Designing a minibinder against ZapA

The surface this binder covers is mostly helical: it runs along the long final helix of ZapA, a cell division protein from Betaproteobacteria, across the preceding loop and onto two earlier helices. The binder is a pair of helices, 94 residues in all.

Target sequence: MAGAVKQIDFKVMGREFRVACPENEERALLEAVAYVDQRMVEMRDKSKVIGLERIAIMTALAIANDYLHAKVPGGFDVAEIRRRIISMQTSIDAAMAEQEKLF

Starting binder: MSSAEAEEAELSRRAEKMLKKLKKLAKKFAREVNELRRILRRAIRGSPEPDRIIRRGAFRELLEALEYAYRAWTRRLRRAIRRIERALRRLRRR

Here is the predicted structure of the unmutated complex.
């Protein structure tokens, strides 16, 4: 880590938070904050659910679902790309085991 | 040719075959990694809509995992290739 850690203040749903964050990750953190805040507002407005804790949990579940089902152009999703990476790993493991038989 | 010489010739043939296989595998992986890298980089540079932030995060993590794995694969393949090349040189110096 090249950057110093700093304290970043932000708001979500009107509540204040402070977190420690490497300086080079501050922009990404604030982008995530804005996104989570937006999704929680949407969940509150869409849902009959009362209470920030329940709204936060439901929002986290929605975000996780979007993450798990993310798609790239061309119809591939995250799971397919992971499968291709694992397949390549399996191929090299098999090749290394076969190569060891020479020695 | 003696029995020992026949055994060394057979080992040399198998080593050369394995060397070709490993070099082909390295080229295949380089092509596939380049394709996936291009796909993921394009997806990361997509529209900045709010829903795309999560997709960009997922794609970034996959790209990092791909690059880490490719570096590890390349190290393993290079090491194996060098080991076989050294073995072939020793067999040819008899």
């Amino acid at each position: 880590m090249a950057g110093a850690v700093k304290q970043i203040d932000f708001k979500v749903m009107g509540r204040e938070f402070r977190v420690a964050c490497p300086e080079n990750e501050e922009r990404a953190l604030l982008e995530a904050v804005a996104y989570v805040d937006q999704r929680m507002v949407e969940m509150r407005d869409k849902s009959k659910v009362i209470g920030l804790e329940r709204i936060a949990i439901m929002t986290a579940l929605a975000i996780a679902n979007d993450y798990l089902h993310a798609k790239v152009p061309g119809g591939f999703d995250v799971a397919e790309i992971r499968r291709r990476i694992i397949s390549m790993q399996t191929s090299i493991d098999a090749a290394m085991a076969e190569q060891e038989k020479l020695f | 040719m003696s029995s020992a010489e026949a055994e060394e010739a057979e080992l040399s043939r198998r080593a050369e075959k394995m060397l070709k296989k490993l070099k082909k595998l390295a080229k295949k992986f380089a092509r596939e990694v380049n394709e996936l890298r291009r796909i993921l980089r394009r997806a990361i540079r997509g529209s900045p809509e709010p829903d795309r932030i999560i997709r960009r995060g997922a794609f970034r993590e996959l790209l990092e995992a791909l690059e880490y794995a490719y570096r590890a694969w390349t190290r393993r393949l290079r090491r194996a290739i060098r080991r076989i090349e050294r073995a072939l040189r020793r067999l040819r110096r008899r």

None of these binders has been made or assayed, so every structure and effect on binding is a prediction. Each round changes several binder residues in the parent, the best design so far. Positions 11 to 43 lie in the binder's first helix, and 52 to 87 in its second.

1. What happens with L22K, I54M, R56L and L77Q? L22 grazes the target, I54 nestles among target Y35, I63, D66 and Y67, R56 pairs with target E31, and L77 rests on target I92. Predicted affinity is much lower, and no reliable pose emerges. Making two leucines polar may weaken hydrophobic packing, though any of the four changes could be responsible.

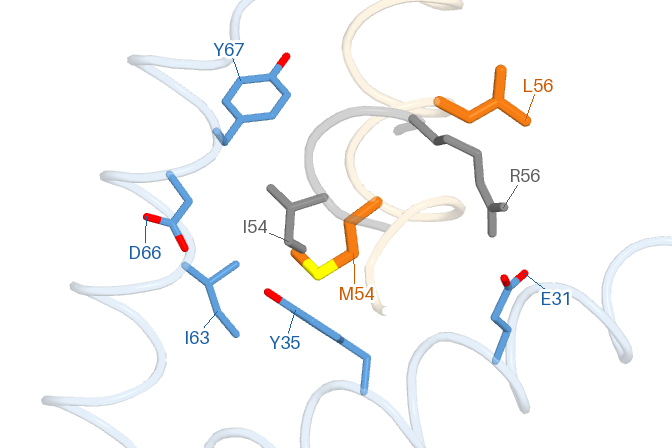
I54M and R56L, overlaid on the parent's pose near target E31, Y35, I63, D66 and Y67, with old side chains gray, new ones orange and target residues blue. Throughout, dashed lines are the polar contacts of just the one model drawn; the text counts only contacts that most of the models share.

2. How do L40E, P50M, R76K and I84M fare? L40 contacts target I81, and the loop residue P50 brushes target Y35 and Q38. R76 meets target I92, M96 and D93, while I84 meets target Q99, L102 and F103. Again predicted affinity is far lower, with no trustworthy pose. One suspect is E40, since a charge is costly to bury against isoleucine.

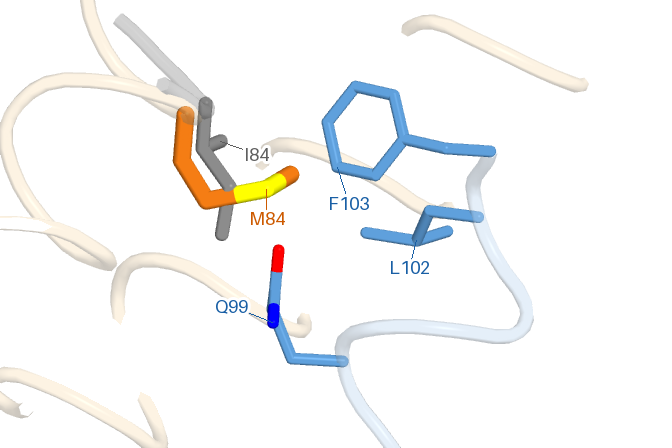
I84M, overlaid on the parent's pose beside target Q99, L102 and F103.

3. What about F59L, L62T and A65E? F59 lies against target A70, K71, V72 and V78, L62 against target V78, I81 and R82, and A65 has no lasting partner. Predicted affinity is higher, and this design becomes the parent. L59 makes only light contact, T62 keeps V78 and I81 while hydrogen bonding to R82, and E65 forms a salt bridge with R82. Giving that arginine polar partners plausibly helps, even as salt bridges to target E31 and R84 disappear.

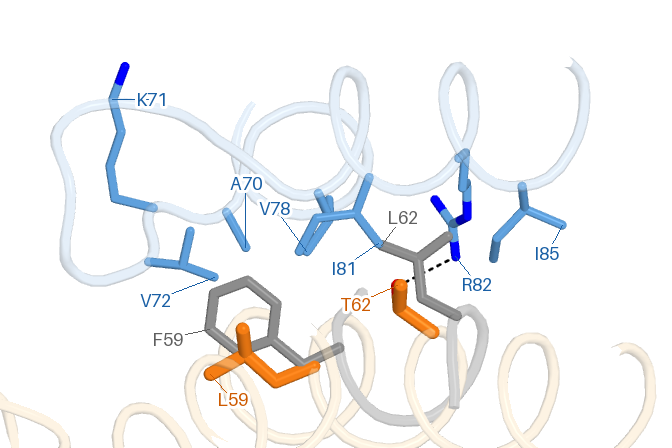
L62T and F59L among target A70, K71, V72, V78, I81 and R82.

4. Where do L25E, R55L and L77M lead? L25 touches target S91, R55 hydrogen bonds to the backbone of target K71, and L77 sits on target I92. They lead to much lower predicted affinity and an uncertain pose. Leucine cannot make the side-chain hydrogen bond of R55, but the cause is unresolved.

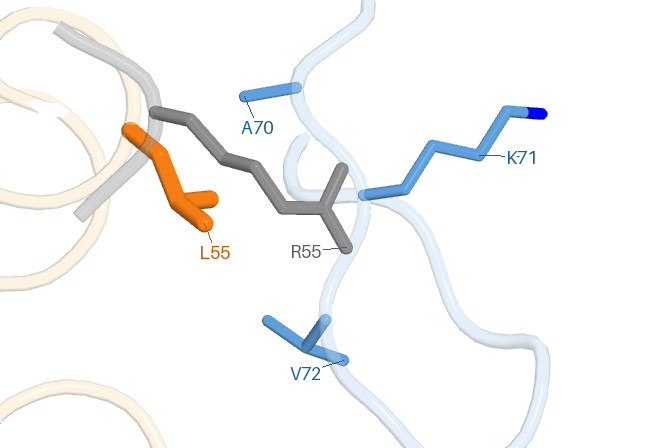
R55L beside target A70, K71 and V72.

5. What follows from F29V, W73L and A80G? F29 covers target M88, S91 and I92. W73 covers target I85, M88, Q89 and I92, hydrogen bonding to Q89, and A80 meets target M96 and Q99. Predicted affinity is about the same, so the parent stays. V29 keeps only M88, L73 keeps M88, Q89 and I92, and the G80 backbone bonds to Q99. New contacts from binder M18, L22 and L25 may offset the lost rings.

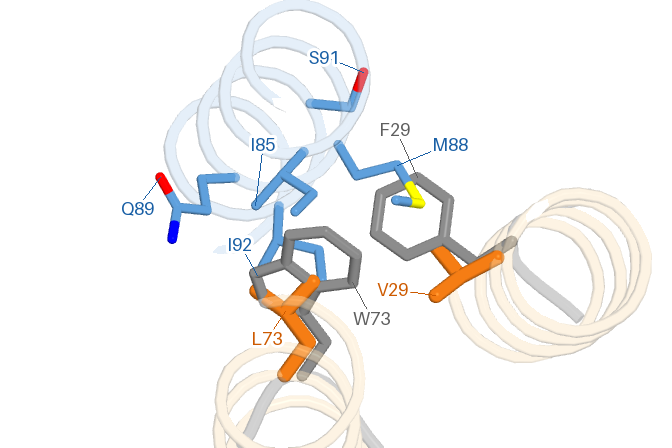
W73L and F29V against target I85, M88, Q89, S91 and I92.

6. And A43G, R52D, E61D and W73M? A43 touches target V72, R52 has no stable contact, E61 packs and hydrogen bonds with target Y67, and W73 spans target I85 to I92. Predicted affinity rises, making this the new parent. G43 skims target P73, D52 stays free, D61 retains both interactions, and M73 holds M88, Q89 and I92. Binder I53 regains a contact with target Y35. Flexible methionine may fit more easily than tryptophan, but the contacts do not clearly explain the gain.

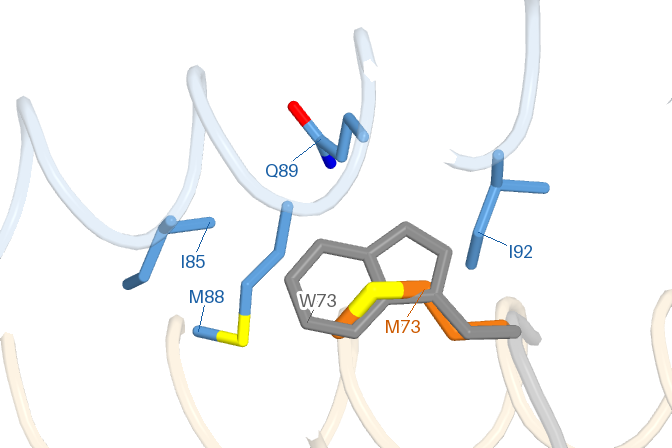
W73M against target I85, M88, Q89 and I92.

7. What do F29W, E32P, A58N and M73I do? F29, E32 and M73 all meet target M88, and A58 lies on target Y67. Predicted affinity drops sharply. W29 hydrogen bonds to target S91 but leaves I92, P32 loses contact, and I73 loses target Q89. N58 adds hydrogen bonds to the Y67 backbone and target R82. Proline disrupts helices, which could outweigh those new bonds.

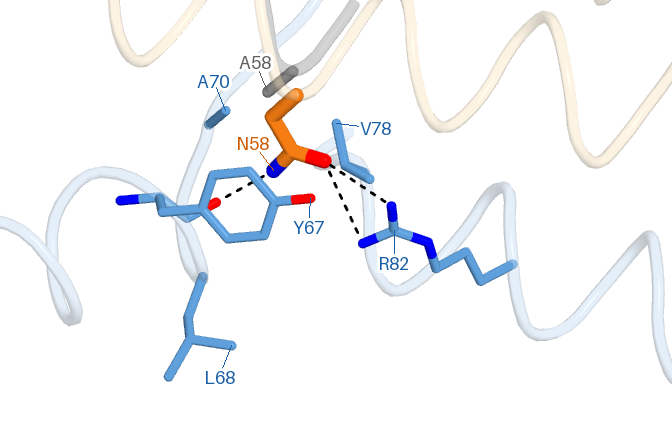
A58N among target Y67, L68, A70, V78 and R82.

8. How does the binder respond to F29V, R42E, G57R and T62V? F29 covers target M88, S91 and I92, R42 touches target P73, and G57 grazes target Y67. T62 packs against target V78 and I81 and bonds to R82. Predicted affinity hardly moves. V29 retains just M88, while E42 and R57 behave like their predecessors. V62 touches all three of threonine's partners without a hydrogen bond, suggesting that compact shape matters more than the hydroxyl.

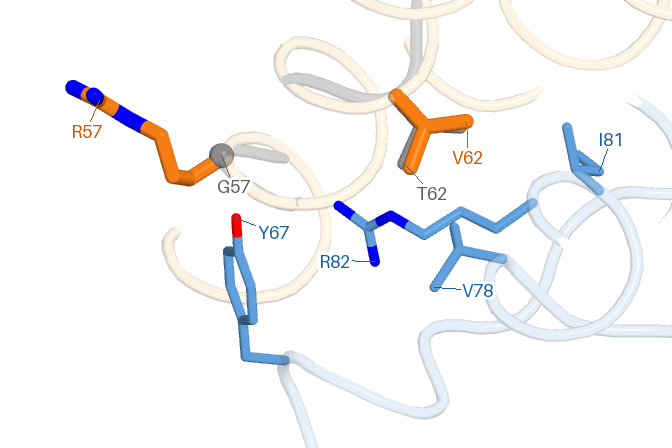
T62V and G57R near target Y67, V78, I81 and R82.

9. What comes of A15L, M18H, I53L and T74I? A15 brushes target L102, M18 lies along target E98, Q99 and L102, I53 meets target Y35, and T74 has no regular partner. The result is similar predicted affinity. L15 reaches target L102 and F103, H18 adds a bond to the backbone of target A95, L53 keeps Y35, and I74 remains free. Extra contacts near this helix end may be too exposed to add much.

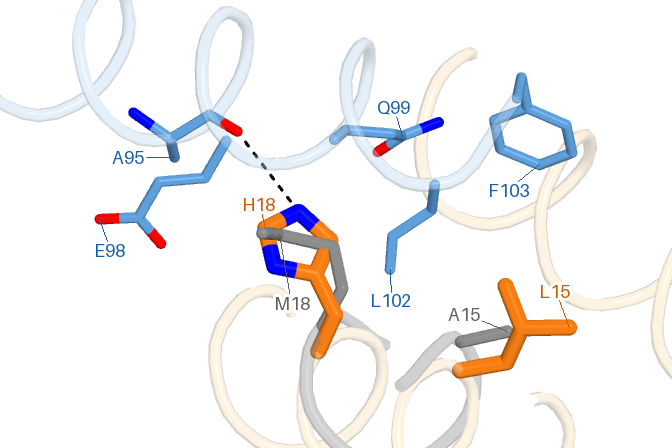
M18H and A15L beside target A95, E98, Q99, L102 and F103.

10. What is the effect of M18L, R55K and R76Q? M18 contacts target E98, Q99 and L102. R55 touches target A70 and bonds to the K71 backbone, and R76 rests on target I92 while pairing with D93. Predicted affinity holds level. L18 loses L102, K55 loses the hydrogen bond, and Q76 keeps only I92. Those lost interactions appear dispensable, although a new bond from binder D51 to target Q38 may compensate.

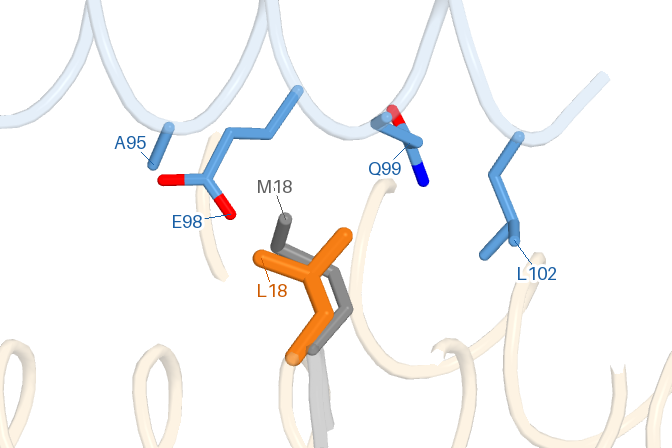
M18L beside target A95, E98, Q99 and L102.

11. How about G57A, T62L and M73I? G57 skims target Y67, T62 engages target V78, I81 and R82, and M73 covers target M88, Q89 and I92. Predicted affinity is lower. A57 still only skims, L62 keeps its neighbours without the hydrogen bond, and I73 loses I92. Since valine was tolerated at 62, leucine's bulk is a likelier problem than the missing bond. The branched I73 may also fit poorly.

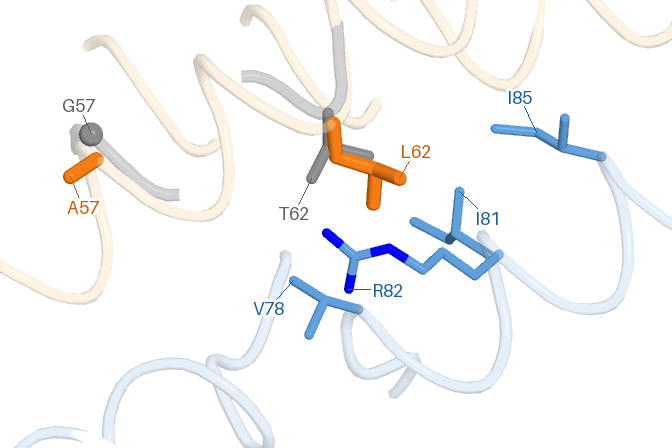
T62L and G57A, with target V78, I81, R82 and I85.

12. What do R14M, E32D and E65H bring? R14 touches target L102, E32 touches target M88, and E65 pairs with target R82. Predicted affinity is essentially unchanged. M14 and D32 keep their partners, while H65 turns to target I85. The salt bridge therefore seems replaceable, perhaps by this new packing.

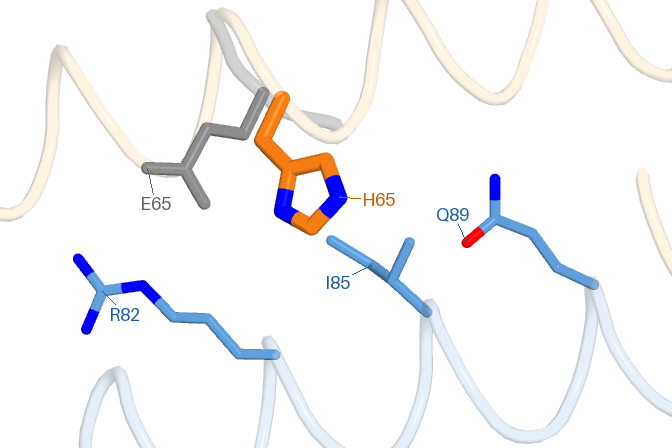
E65H near target R82, I85 and Q89.

13. What happens under I53Y, T62Y and R83W? I53 meets target Y35, T62 engages target V78, I81 and R82, and R83 pairs with target E100 and lies on F103. The variant has lower predicted affinity. Y53 adds target A32, Y62 bonds to R82 but loses I81, and W83 trades the salt bridge for contact with target Q99. Binder I84 also loses F103. The large rings may crowd out close packing.

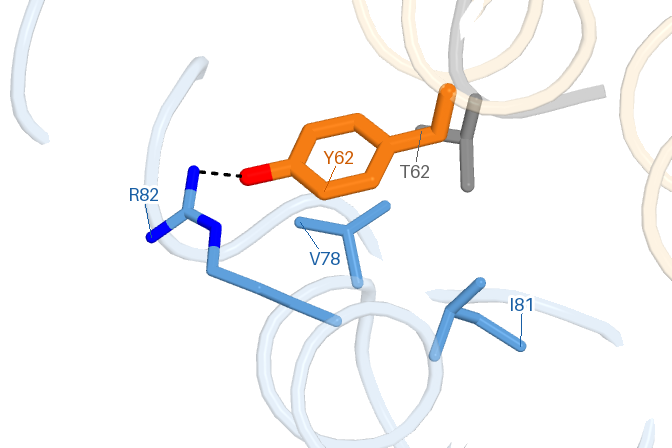
T62Y beside target V78, I81 and R82.

14. How do A15L, I54L, R55E and L77F turn out? A15 grazes target L102, I54 sits among target Y35, I63, D66 and Y67, R55 engages target A70 and K71, and L77 meets target I92. Predicted affinity stays near the parent's. L15 reaches L102 and F103, while E55 only brushes A70. L54 and F77 keep their partners, probably because both remain hydrophobic.

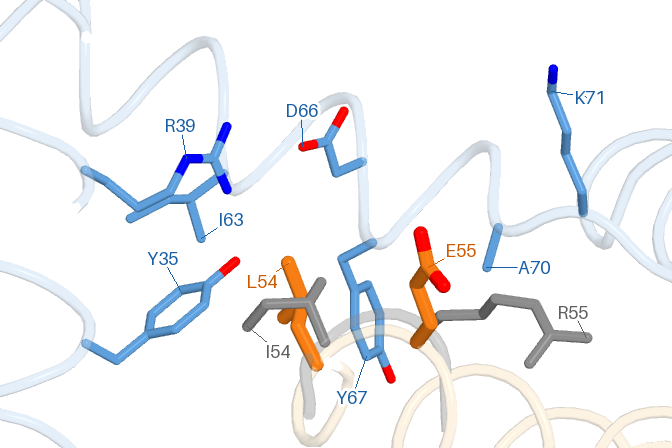
I54L and R55E among target Y35, I63, D66, Y67, A70 and K71.

15. What about K21E, F29I, R55K and R83E? K21 and R83 pair with target E98 and E100, respectively. F29 covers target M88, S91 and I92, and R55 engages target A70 and K71. There is little difference in predicted affinity. Both salt bridges vanish, I29 keeps M88 and I92, and K55 keeps A70. These charge pairs likely contribute little because water competes for them.

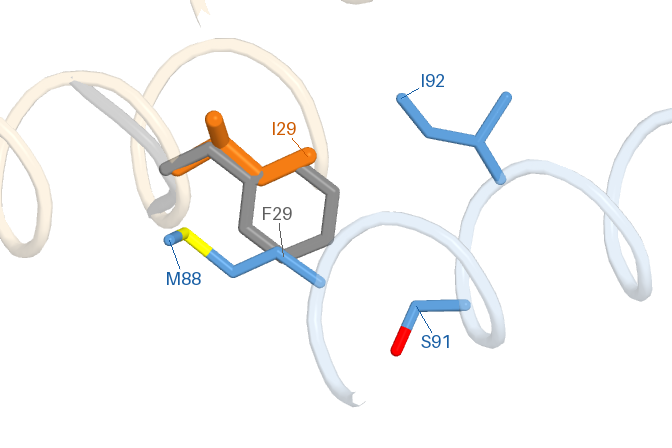
F29I against target M88, S91 and I92.

16. Where do F29V, I53L and M73L leave the design? F29 and M73 share target M88 and I92, and I53 touches target Y35. Predicted affinity is comparable to the parent's. V29 keeps only M88, while L53 and L73 preserve their contacts. Leucine seems an adequate substitute for methionine on this nonpolar patch.

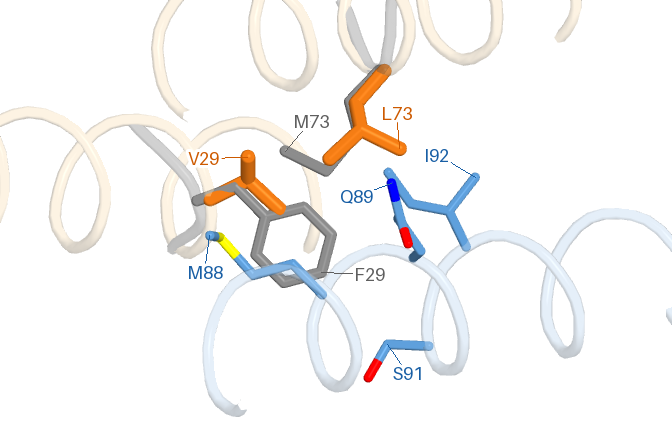
M73L and F29V against target M88, Q89, S91 and I92.

17. What results from K21S, L25E, R76Q and I84L? K21 pairs with target E98, L25 grazes target S91 and A95, R76 engages target I92 and D93, and I84 meets target Q99 and F103. Predicted affinity is about the same. S21 and Q76 lose their salt bridges, E25 hydrogen bonds to S91, and L84 keeps both partners. L25E is tolerated here, so round 4's decline probably reflects its other changes or its different parent.

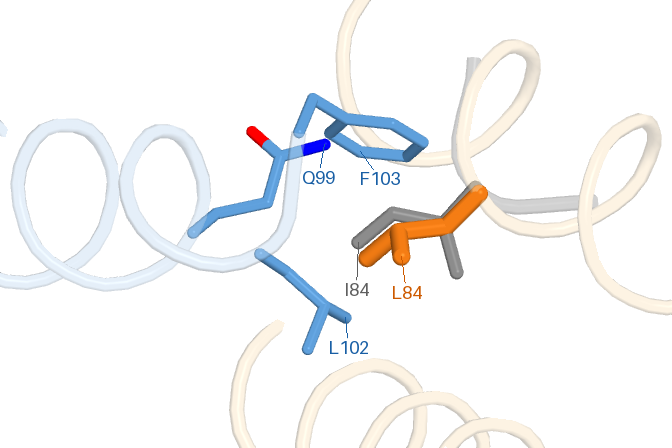
I84L beside target Q99, L102 and F103.

The best design is that of round 6, carrying A43G, R52D, F59L, E61D, L62T, A65E and W73M. Its predicted affinity is much higher than the starting binder's, and its interface is modelled with confidence.

Final binder: MSSAEAEEAELSRRAEKMLKKLKKLAKKFAREVNELRRILRRGIRGSPEPDDIIRRGALRDTLEELEYAYRAMTRRLRRAIRRIERALRRLRRR

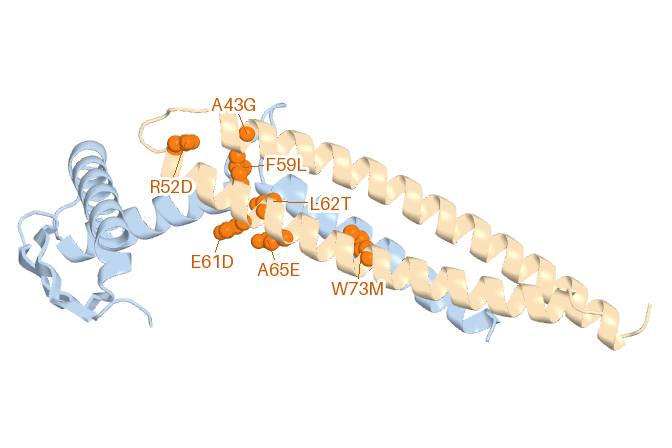
The final complex, with the target pale blue, the binder pale orange and side chains that differ from the start as orange spheres.

What does ZapA want from a binder? The predictions favor a continuous strip of nonpolar packing. Binder 29, 73 and 77 cover target M88 and I92, binder 36, 40 and 66 cover target I81 and I85, and binder 39 meets the target loop. At the two ends, binder 54 sits among target Y35, I63 and Y67, and binder 84 meets target F103. Position 29 accepts phenylalanine, isoleucine or valine, 73 methionine or leucine, 77 leucine or phenylalanine, and 54 and 84 isoleucine or leucine.

Beside target R82, the predictions favor compact threonine or valine at binder 62, with glutamate or histidine at 65. Aspartate at binder 61 keeps a hydrogen bond to target Y67. The salt bridges from binder 21, 76 and 83 appear optional.

The predictions argue against bulky residues at binder 62, isoleucine at 73, proline at 32, and charged or polar side chains at 40 and 77. Each was tried only alongside other changes, so these cautions remain inferences.